# A nanobody against a Tilletia peptidase-like protein

A tryptophan on a helix, with phenylalanines and small aliphatic residues around it, is the landmark of this site on the Xaa-Pro dipeptidyl-peptidase-like domain-containing protein from Tilletia. The binder is a 121-residue nanobody, numbered sequentially rather than by an antibody scheme. All structures and outcomes here are computed, and none has been checked by experiment.

Target sequence: MEESVFVPVSDSVQLEARIYNPSTSLAGSPAPRGLAIVAHPYGSLGGCFDDHVVCALAEALLVKRQFQVVTFNSRGVGQSTGRASWTGASESEDYQHVLEWSMRNFEAQHASVRGASIVLCGYSAGSLYCSTSKAKVSGSPRTWSTRPPLYVLVSYPQGVLWALSFFQSARYNKALNNLLVEGQADVLLVYGTKDDFTSQKTYESWTGPLQSSQLSVEAVKDADHFWRTRASLKKLVDCVEGWVGRHIQE

Starting binder: EVQLVESGGGLVQPGRSLTLSCAASGFTNPILLATWYRQAPGKQRELVAFILKGITRYADSVKGRFTISRDNAKNSIYLQMNSLRPEDTALYYCAAADGDYPDPTEEDLYWGQGTQVTVSS

Modelled complex:
């Protein structure tokens, strides 16, 4: 079930979003097991909430994991208002606001749900913005799981971070390091070994020193930055939904 | 020695077009980020456009009128400026960085000397 809304992120900016609710499906209950937020890649790379990776991840979390899923268009994309920033600072703040709005909407729509998981997901540029956001449990603490939020960072663009963030790589490096502090989050980094924005060597060199019990790093053989083949997209989706499933069962 | 040399500026009437070129030489690695900046008299220098592996971005004041592009074979960066306005009058700079420079700052860009664009009746 798809619902279209506009999420206000400031007095003058609202973002076009879609809310996917689990159907009254096989279990006979519409109660979602969690909430997922999925951010699209950079607009110049075809980025919007209709991106094939975003849609595939959303569908997998919706159908296989019974999550409510929120996708949204960044400022200046589609029907979203506002102006894109050079550094991604505004887009990072937007992700935080969409997350907060979505948690309140979830609480209102699913008042009886207890122990719901939270997944913050982003693809390419979207993974940068996602990594800077934190799920703060507030008005309805019983609604949400006591486990750390789950972060899914797909094709995190480390190899071009300084350029894509327009010289603000420190912001995003710090944000990711903060997630790996004990108790803050569980993080999945998933990338293709043929990614031409960040080489396999760069991913390995970068992630080696980040070793943490909270970090899972998955390299998908022969996949590129765009996940264009049916096989690579399936491997990505299976990796993500499987990882999420393992973390919500405990 | 890395050099960036802009050309194509000049005096042009409002509503007309210009193409700026930036010839790059001396880079040992391919240019990763290429940009155009401009500085109007008495104003601070501002970013106008950038290109990174097919990602293009523009200042709001020039969206829909300006297009950045690059030709890797000629090692050149271009700015197509259409529908020029008097407020586009400025000294235009090309600036670039290659992929070998880890975590550069804006100050670490290589800069050209600039080419003047004057839009006047």
């Amino acid at each position: 079930m798809e619902e279209s809304v506009f999420v206000p992120v400031s007095d003058s900016v609202q973002l076009e979003a879609r809310i996917y609710n689990p159907s009254t499906s096989l279990a006979g209950s519409p109660a979602p097991r969690g909430l997922a937020i999925v951010a699209h890649p950079y607009g110049s790379l075809g980025g919007c909430f209709d991106d094939h990776v975003v849609c595939a991840l959303a569908e997998a979390l919706l159908v296989k994991r019974q999550f409510q899923v929120v996708t949204f268009n960044s400022r200046g994309v589609g029907q979203s208002t506002g102006r894109a920033s050079w550094t991604g600072a505004s887009e990072s703040e937007d992700y935080q606001h969409v997350l907060e709005w979505s948690m309140r909407n979830f609480e209102a729509q699913h008042a009886s749900v207890r122990g719901a998981s939270i997944v913050l997901c982003g693809y390419s540029a979207g993974s940068l913005y996602c990594s800077t956001s934190k799920a703060k449990v507030s008005g309805s603490p019983r609604t949400w799981s006591t486990r750390p939020p789950l972060y899914v960072l797909v094709s995190y663009p480390q190899g071009v971070l300084w350029a894509l963030s327009f010289f603000q790589s420190a912001r995003y490096n710090k944000a990711l390091n903060n997630l790996l502090v004990e108790g803050q989050a569980d993080v999945l980094l998933v990338y293709g070994t043929k990614d031409d924005f960040t080489s396999q060597k760069t991913y390995e060199s970068w992630t080696g020193p980040l070793q943490s019990s909270q970090l899972s790093v998955e390299a998908v053989k022969d996949a590129d930055h765009f996940w264009r083949t049916r096989a690579s997209l399936k491997k990505l989706v299976d990796c993500v939904e499987g990882w999420v499933g393992r973390h919500i069962q405990e | 020695e890395v050099q960036l040399v802009e050309s194509g500026g000049g005096l042009v009437q409002p509503g007309r077009s210009l193409t700026l070129s930036c010839a790059a030489s001396g880079f040992t690695n391919p240019i990763l980020l290429a940009t155009w900046y401009r500085q109007a008299p008495g104003k601070q220098r501002e970013l106008v456009a950038f290109i990174l592996k097919g990602i293009t971005r523009y200042a709001d004041s020039v969206k829909g009128r300006f297009t950045i592009s690059r030709d890797n074979a000629k090692n050149s960066i271009y700015l197509q400026m259409n529908s020029l306005r008097p407020e586009d009058t400025a000294l235009y700079y090309c600036a670039a960085a290659d992929g070998d420079y880890p975590d550069p700052t804006e100050e670490d860009l290589y800069w050209g000397q600039g080419t003047q664009v004057t839009v006047s009746s």

The landmark is target W162, which meets binder L32 and L33 from CDR1 and A97 and P104 from CDR3. Binder L47 and F50 lie against target W86 and F166, while other CDR2 residues reach the target loops carrying Y42 and D196. Each design is a single mutation of the incumbent, the best design so far.

## CDR3 at target F167

Predicted binding to the target is severely impaired under L109Y. Binder L109 rests against target F167, whereas the tyrosine design cannot be placed reliably on the target. A rigid ring with a polar tip may fit poorly here, though there are no trustworthy new contacts to confirm it. The starting design remains the incumbent.

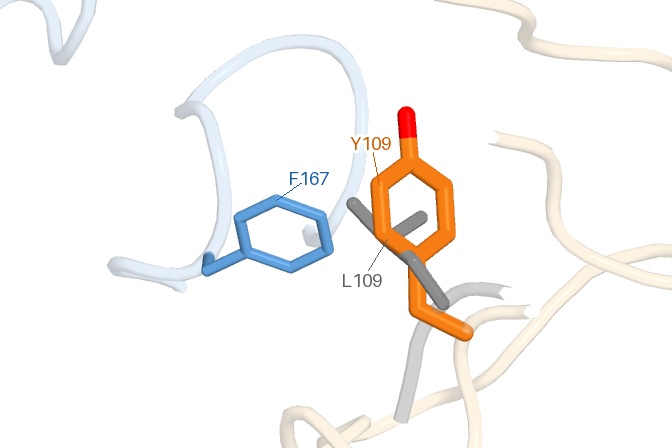
L109Y beside target F167, with the variant laid onto the earlier pose, the old side chain in gray, the new one in orange and the target in blue. Throughout, dashed lines are the polar contacts of just the one model drawn; the discussion ignores those that don't recur across predictions.

## CDR2 between the helix and the D196 loop

The binder carrying K53L is predicted to underperform the incumbent by a wide margin. Binder K53 hydrogen-bonds to the backbone of target D196 and lies along F197. Leucine offers hydrocarbon but no side-chain donor, which may be why this design finds no dependable binding mode. Lysine stays.

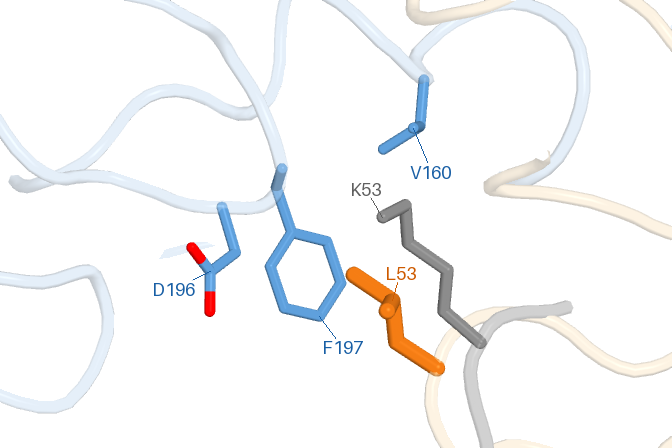
K53L with target V160, D196 and F197.

If the binder undergoes L52F, its complex with the target is expected to form far less readily. Binder L52 nestles among target V160, A163 and L164, and with phenylalanine the docking becomes uncertain. Both side chains are hydrophobic, so size or shape is the likelier problem, and the mutation is dropped.

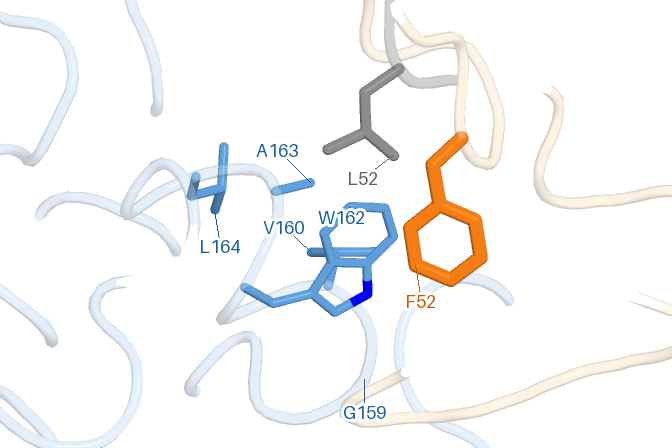
L52F with target G159, V160, W162, A163 and L164.

The K53F design, built from the same incumbent, is modelled as much the weaker binder. A phenyl ring could in principle stack on target F197, but no credible arrangement emerges. Like leucine, it cannot donate a hydrogen bond to target D196, suggesting that the lysine's charged tip matters. The incumbent stands.

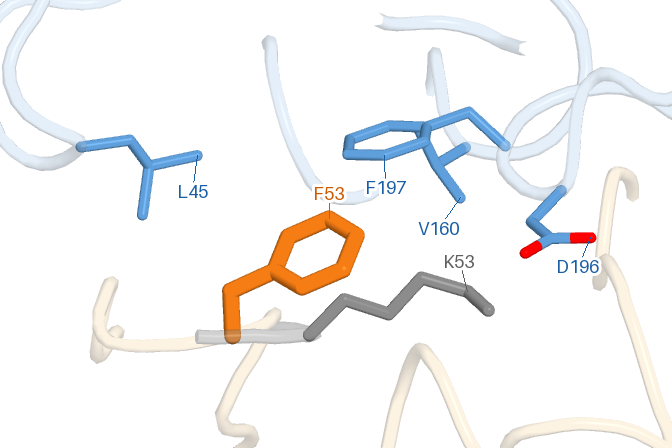
K53F with target L45, V160, D196 and F197.

## Around target W162

With G99N, predicted affinity rises above that of the incumbent. Binder G99 in CDR3 has no persistent contact with the target, whereas asparagine both hydrogen-bonds to target W162 and rests against it. Binder L33 also picks up target F166. The small amide plausibly helps by giving the tryptophan a polar partner, and replacing glycine may stiffen the loop. G99N is carried forward in the new incumbent.

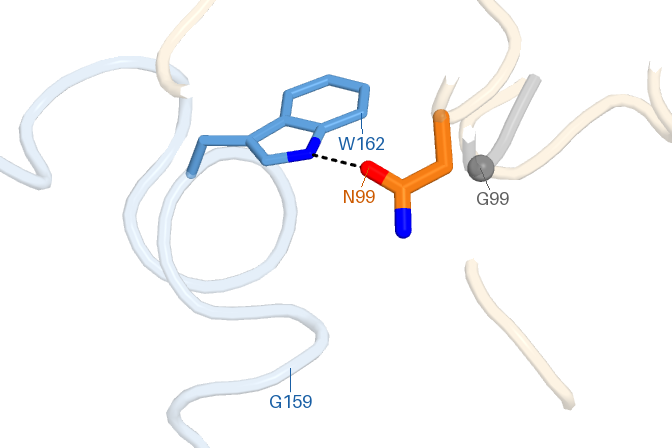
G99N with target G159 and W162.

Within the binder, the L52Y mutation sharply decreases computed affinity. Tyrosine keeps leucine's contacts with target V160 and A163 but trades L164 for W162. Binder R57 gains a hydrogen bond to the backbone of target L164, yet binder L32 loses target V160 and W162, and binder L33 loses target F166. Taken with L52F, this suggests that a ring is too bulky here and disturbs the neighboring CDR1. The G99N design remains the incumbent.

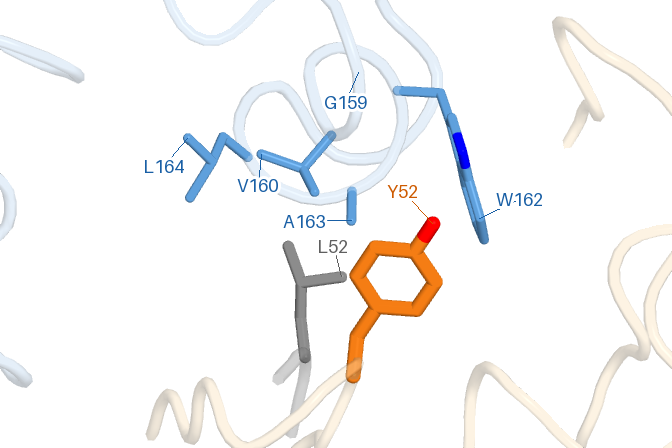
L52Y with target G159, V160, W162, A163 and L164.

## CDR3 at the phenylalanine pair

Modelled binding is greatly impaired under E106Y. In the incumbent, binder E106 lies against target F166 and F167. Tyrosine reaches only F167, and binder L33 parts from both rings. An aromatic residue might seem a natural partner for phenylalanines, but this one appears to disrupt the packing already there. It is not kept.

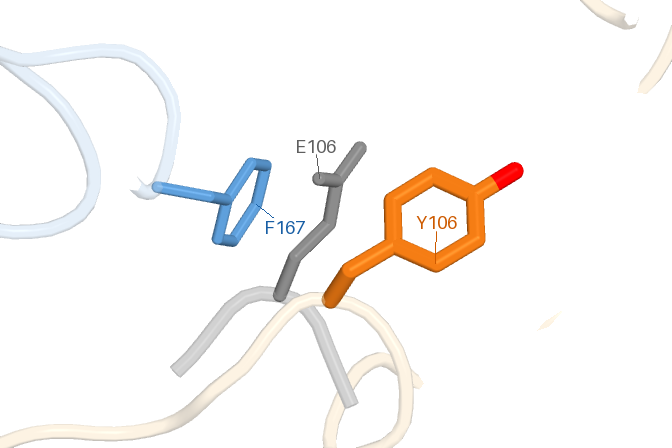
E106Y beside target F167, with the old binder laid onto the new pose.

Carrying E106A, the binder falls far short of the incumbent in predicted binding. Alanine makes no lasting target contact, and the nanobody shifts. Binder L47 now meets target F167 and binder F50 meets target W162 and A163, while CDR1 loses contacts with target V160, W162 and F166. Since a larger and a smaller residue both fare badly, glutamate's reach and flexibility, or perhaps its charge, seem to suit this position. E106 stays.

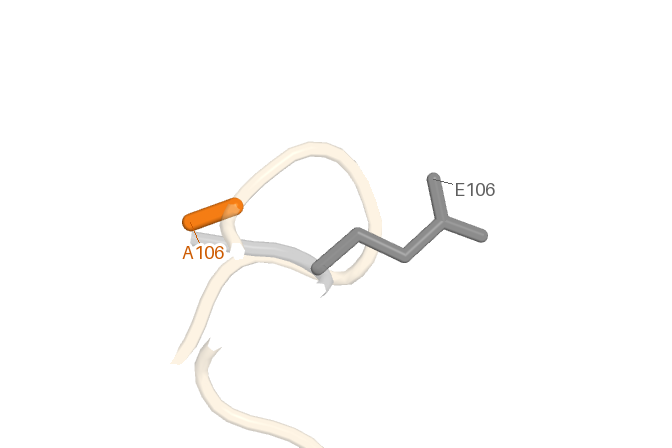
E106A, with the old binder laid onto the new pose and no target residue near enough to draw.

## CDR2 from the helix to target S44

If the binder undergoes L52V, the complex is predicted to form more readily. Valine gives up target V160 but retains A163 and L164. Elsewhere, binder R57 gains a salt bridge with target E91 and binder A59 meets target W86, although binder E106 loses target F166. Set beside the aromatic designs, this suggests a tight space where a compact side chain lets CDR2 settle more favorably. The incumbent is now L52V/G99N.

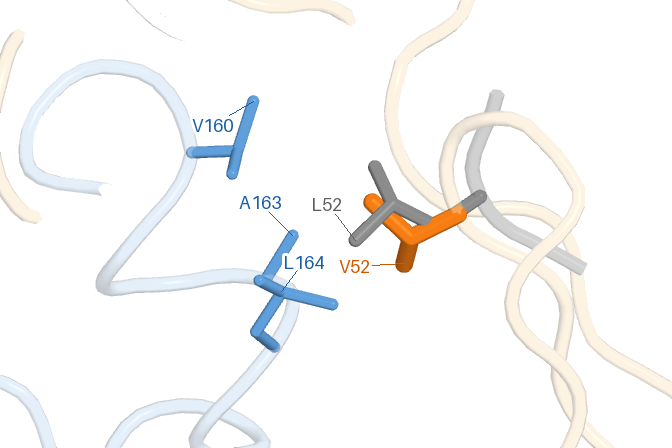
L52V with target V160, A163 and L164.

Built from this incumbent, the T56G design is computed to bind about as strongly. Binder T56 hydrogen-bonds to target S44 through its own backbone, while glycine only grazes that serine. The threonine side chain therefore seems to contribute little, and the looser contact has no evident cost. With no clear gain, T56 is retained.

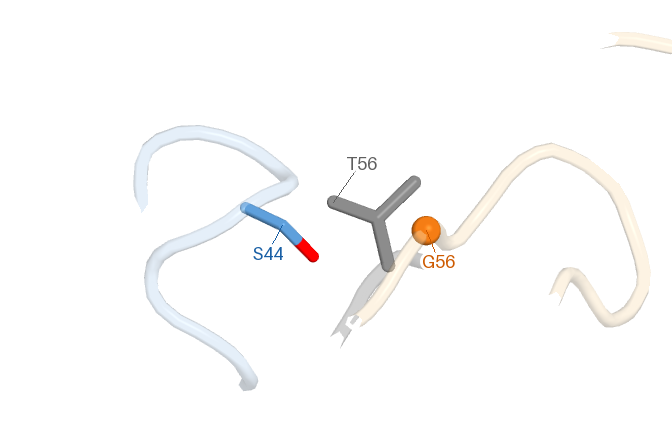
T56G with target S44.

## CDR1 on the helix

Predicted affinity sinks far below the incumbent's with L32P. Binder L32 spans target V160, W162 and A163, but proline touches only W162. A hydrogen bond that the incumbent makes between binder N99 and the backbone of target G159 also disappears. Proline's short reach and constrained backbone probably both count against it, and it is set aside.

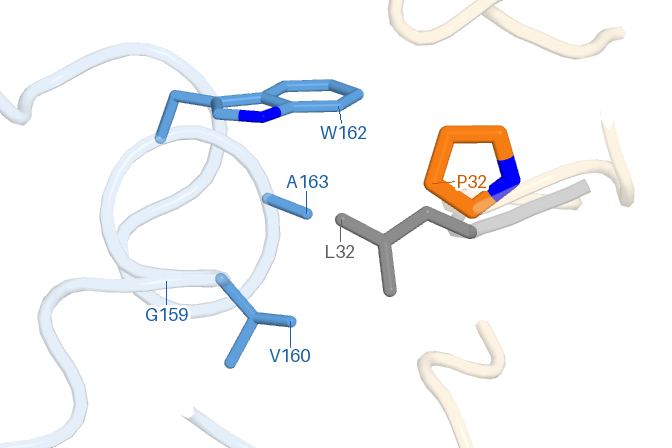
L32P with target G159, V160, W162 and A163.

The L32K mutation greatly decreases the binder's expected affinity. Lysine holds none of leucine's contacts, and the nanobody moves. Binder L33 leaves target F166 and F167, binder L47 exchanges target W86 for F167, and binder F50 gains target W162 and A163. Burying a charge on this nonpolar patch is presumably costly. As with proline, the leucine's broad packing is lost, and L32 stays.

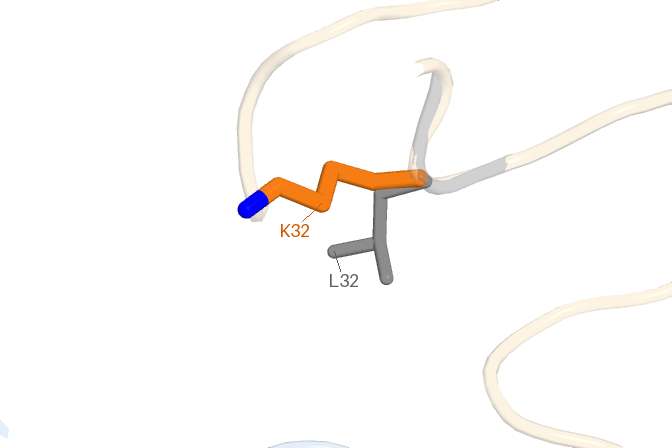
L32K, with the old binder laid onto the new pose and no target residue near enough to draw.

## The aromatic surface around target F166

Predicted binding is essentially preserved under F50Y. Like binder F50, tyrosine sits against target W86 and F166, and it adds hydrogen bonds to the backbones of target W86 and L164. However, the salt bridge from binder R57 to target E91 is lost. That loss, or the cost of stripping water from the hydroxyl, may cancel the gain. The incumbent keeps F50.

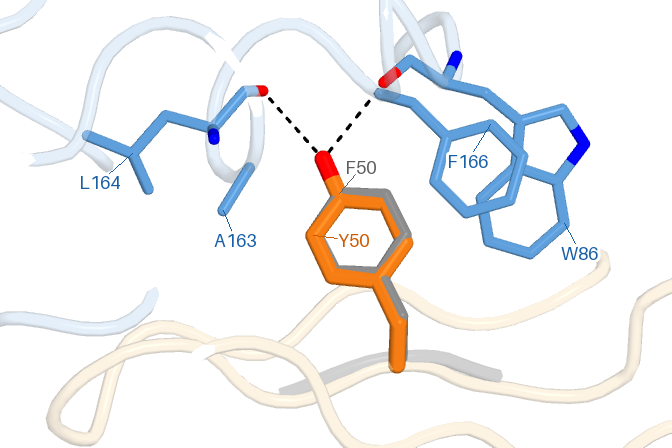
F50Y with target W86, A163, L164 and F166.

The binder carrying L33V is predicted to bind far less well than the incumbent. Binder L33 bridges target W162, F166 and F167, whereas valine reaches only W162. Binder L32 also loses target V160 and A163, and binder F50 loses target F166. A new hydrogen bond from binder R57 to the backbone of target W86 does not make up the difference. The shortening that helps at position 52 apparently leaves a gap here, so L33 is retained.

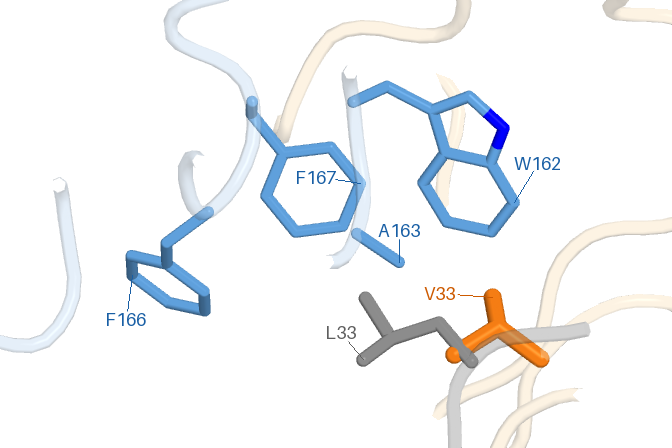
L33V with target W162, A163, F166 and F167.

## The whole interface

The best design of the series is L52V/G99N. It is predicted to bind far better than the starting design, and its interface is modelled with confidence.

Final binder: EVQLVESGGGLVQPGRSLTLSCAASGFTNPILLATWYRQAPGKQRELVAFIVKGITRYADSVKGRFTISRDNAKNSIYLQMNSLRPEDTALYYCAAADNDYPDPTEEDLYWGQGTQVTVSS

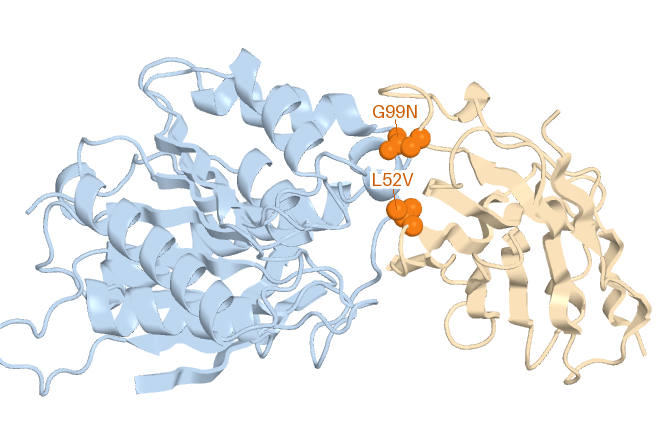
The final complex, with the target in pale blue, the binder in pale orange and the side chains changed by L52V/G99N as orange spheres.

The predictions favor a binder that covers the target's hydrophobic stretch from V160 to F167 with aliphatic side chains of closely matched size: leucine at binder positions 32, 33 and 109, and the smaller valine at 52. Around this core they favor asparagine at 99 to hydrogen-bond with target G159 and W162, lysine at 53 to reach target D196 and F197, and glutamate at 106 beside target F167.

At binder position 50, either phenylalanine or tyrosine serves against target W86 and F166, and position 56 tolerates glycine. Binder L47, I55 and R57 extend the modelled interface across target W86, Y42 and E91, though no mutation tests them directly.

The predictions argue against aromatic rings at binder positions 52, 53, 106 and 109, a purely hydrophobic residue at 53, proline or lysine at 32, and shorter side chains at 33 and 106. On this surface, they favor side chains that fit their own space while leaving CDR1 seated on the target.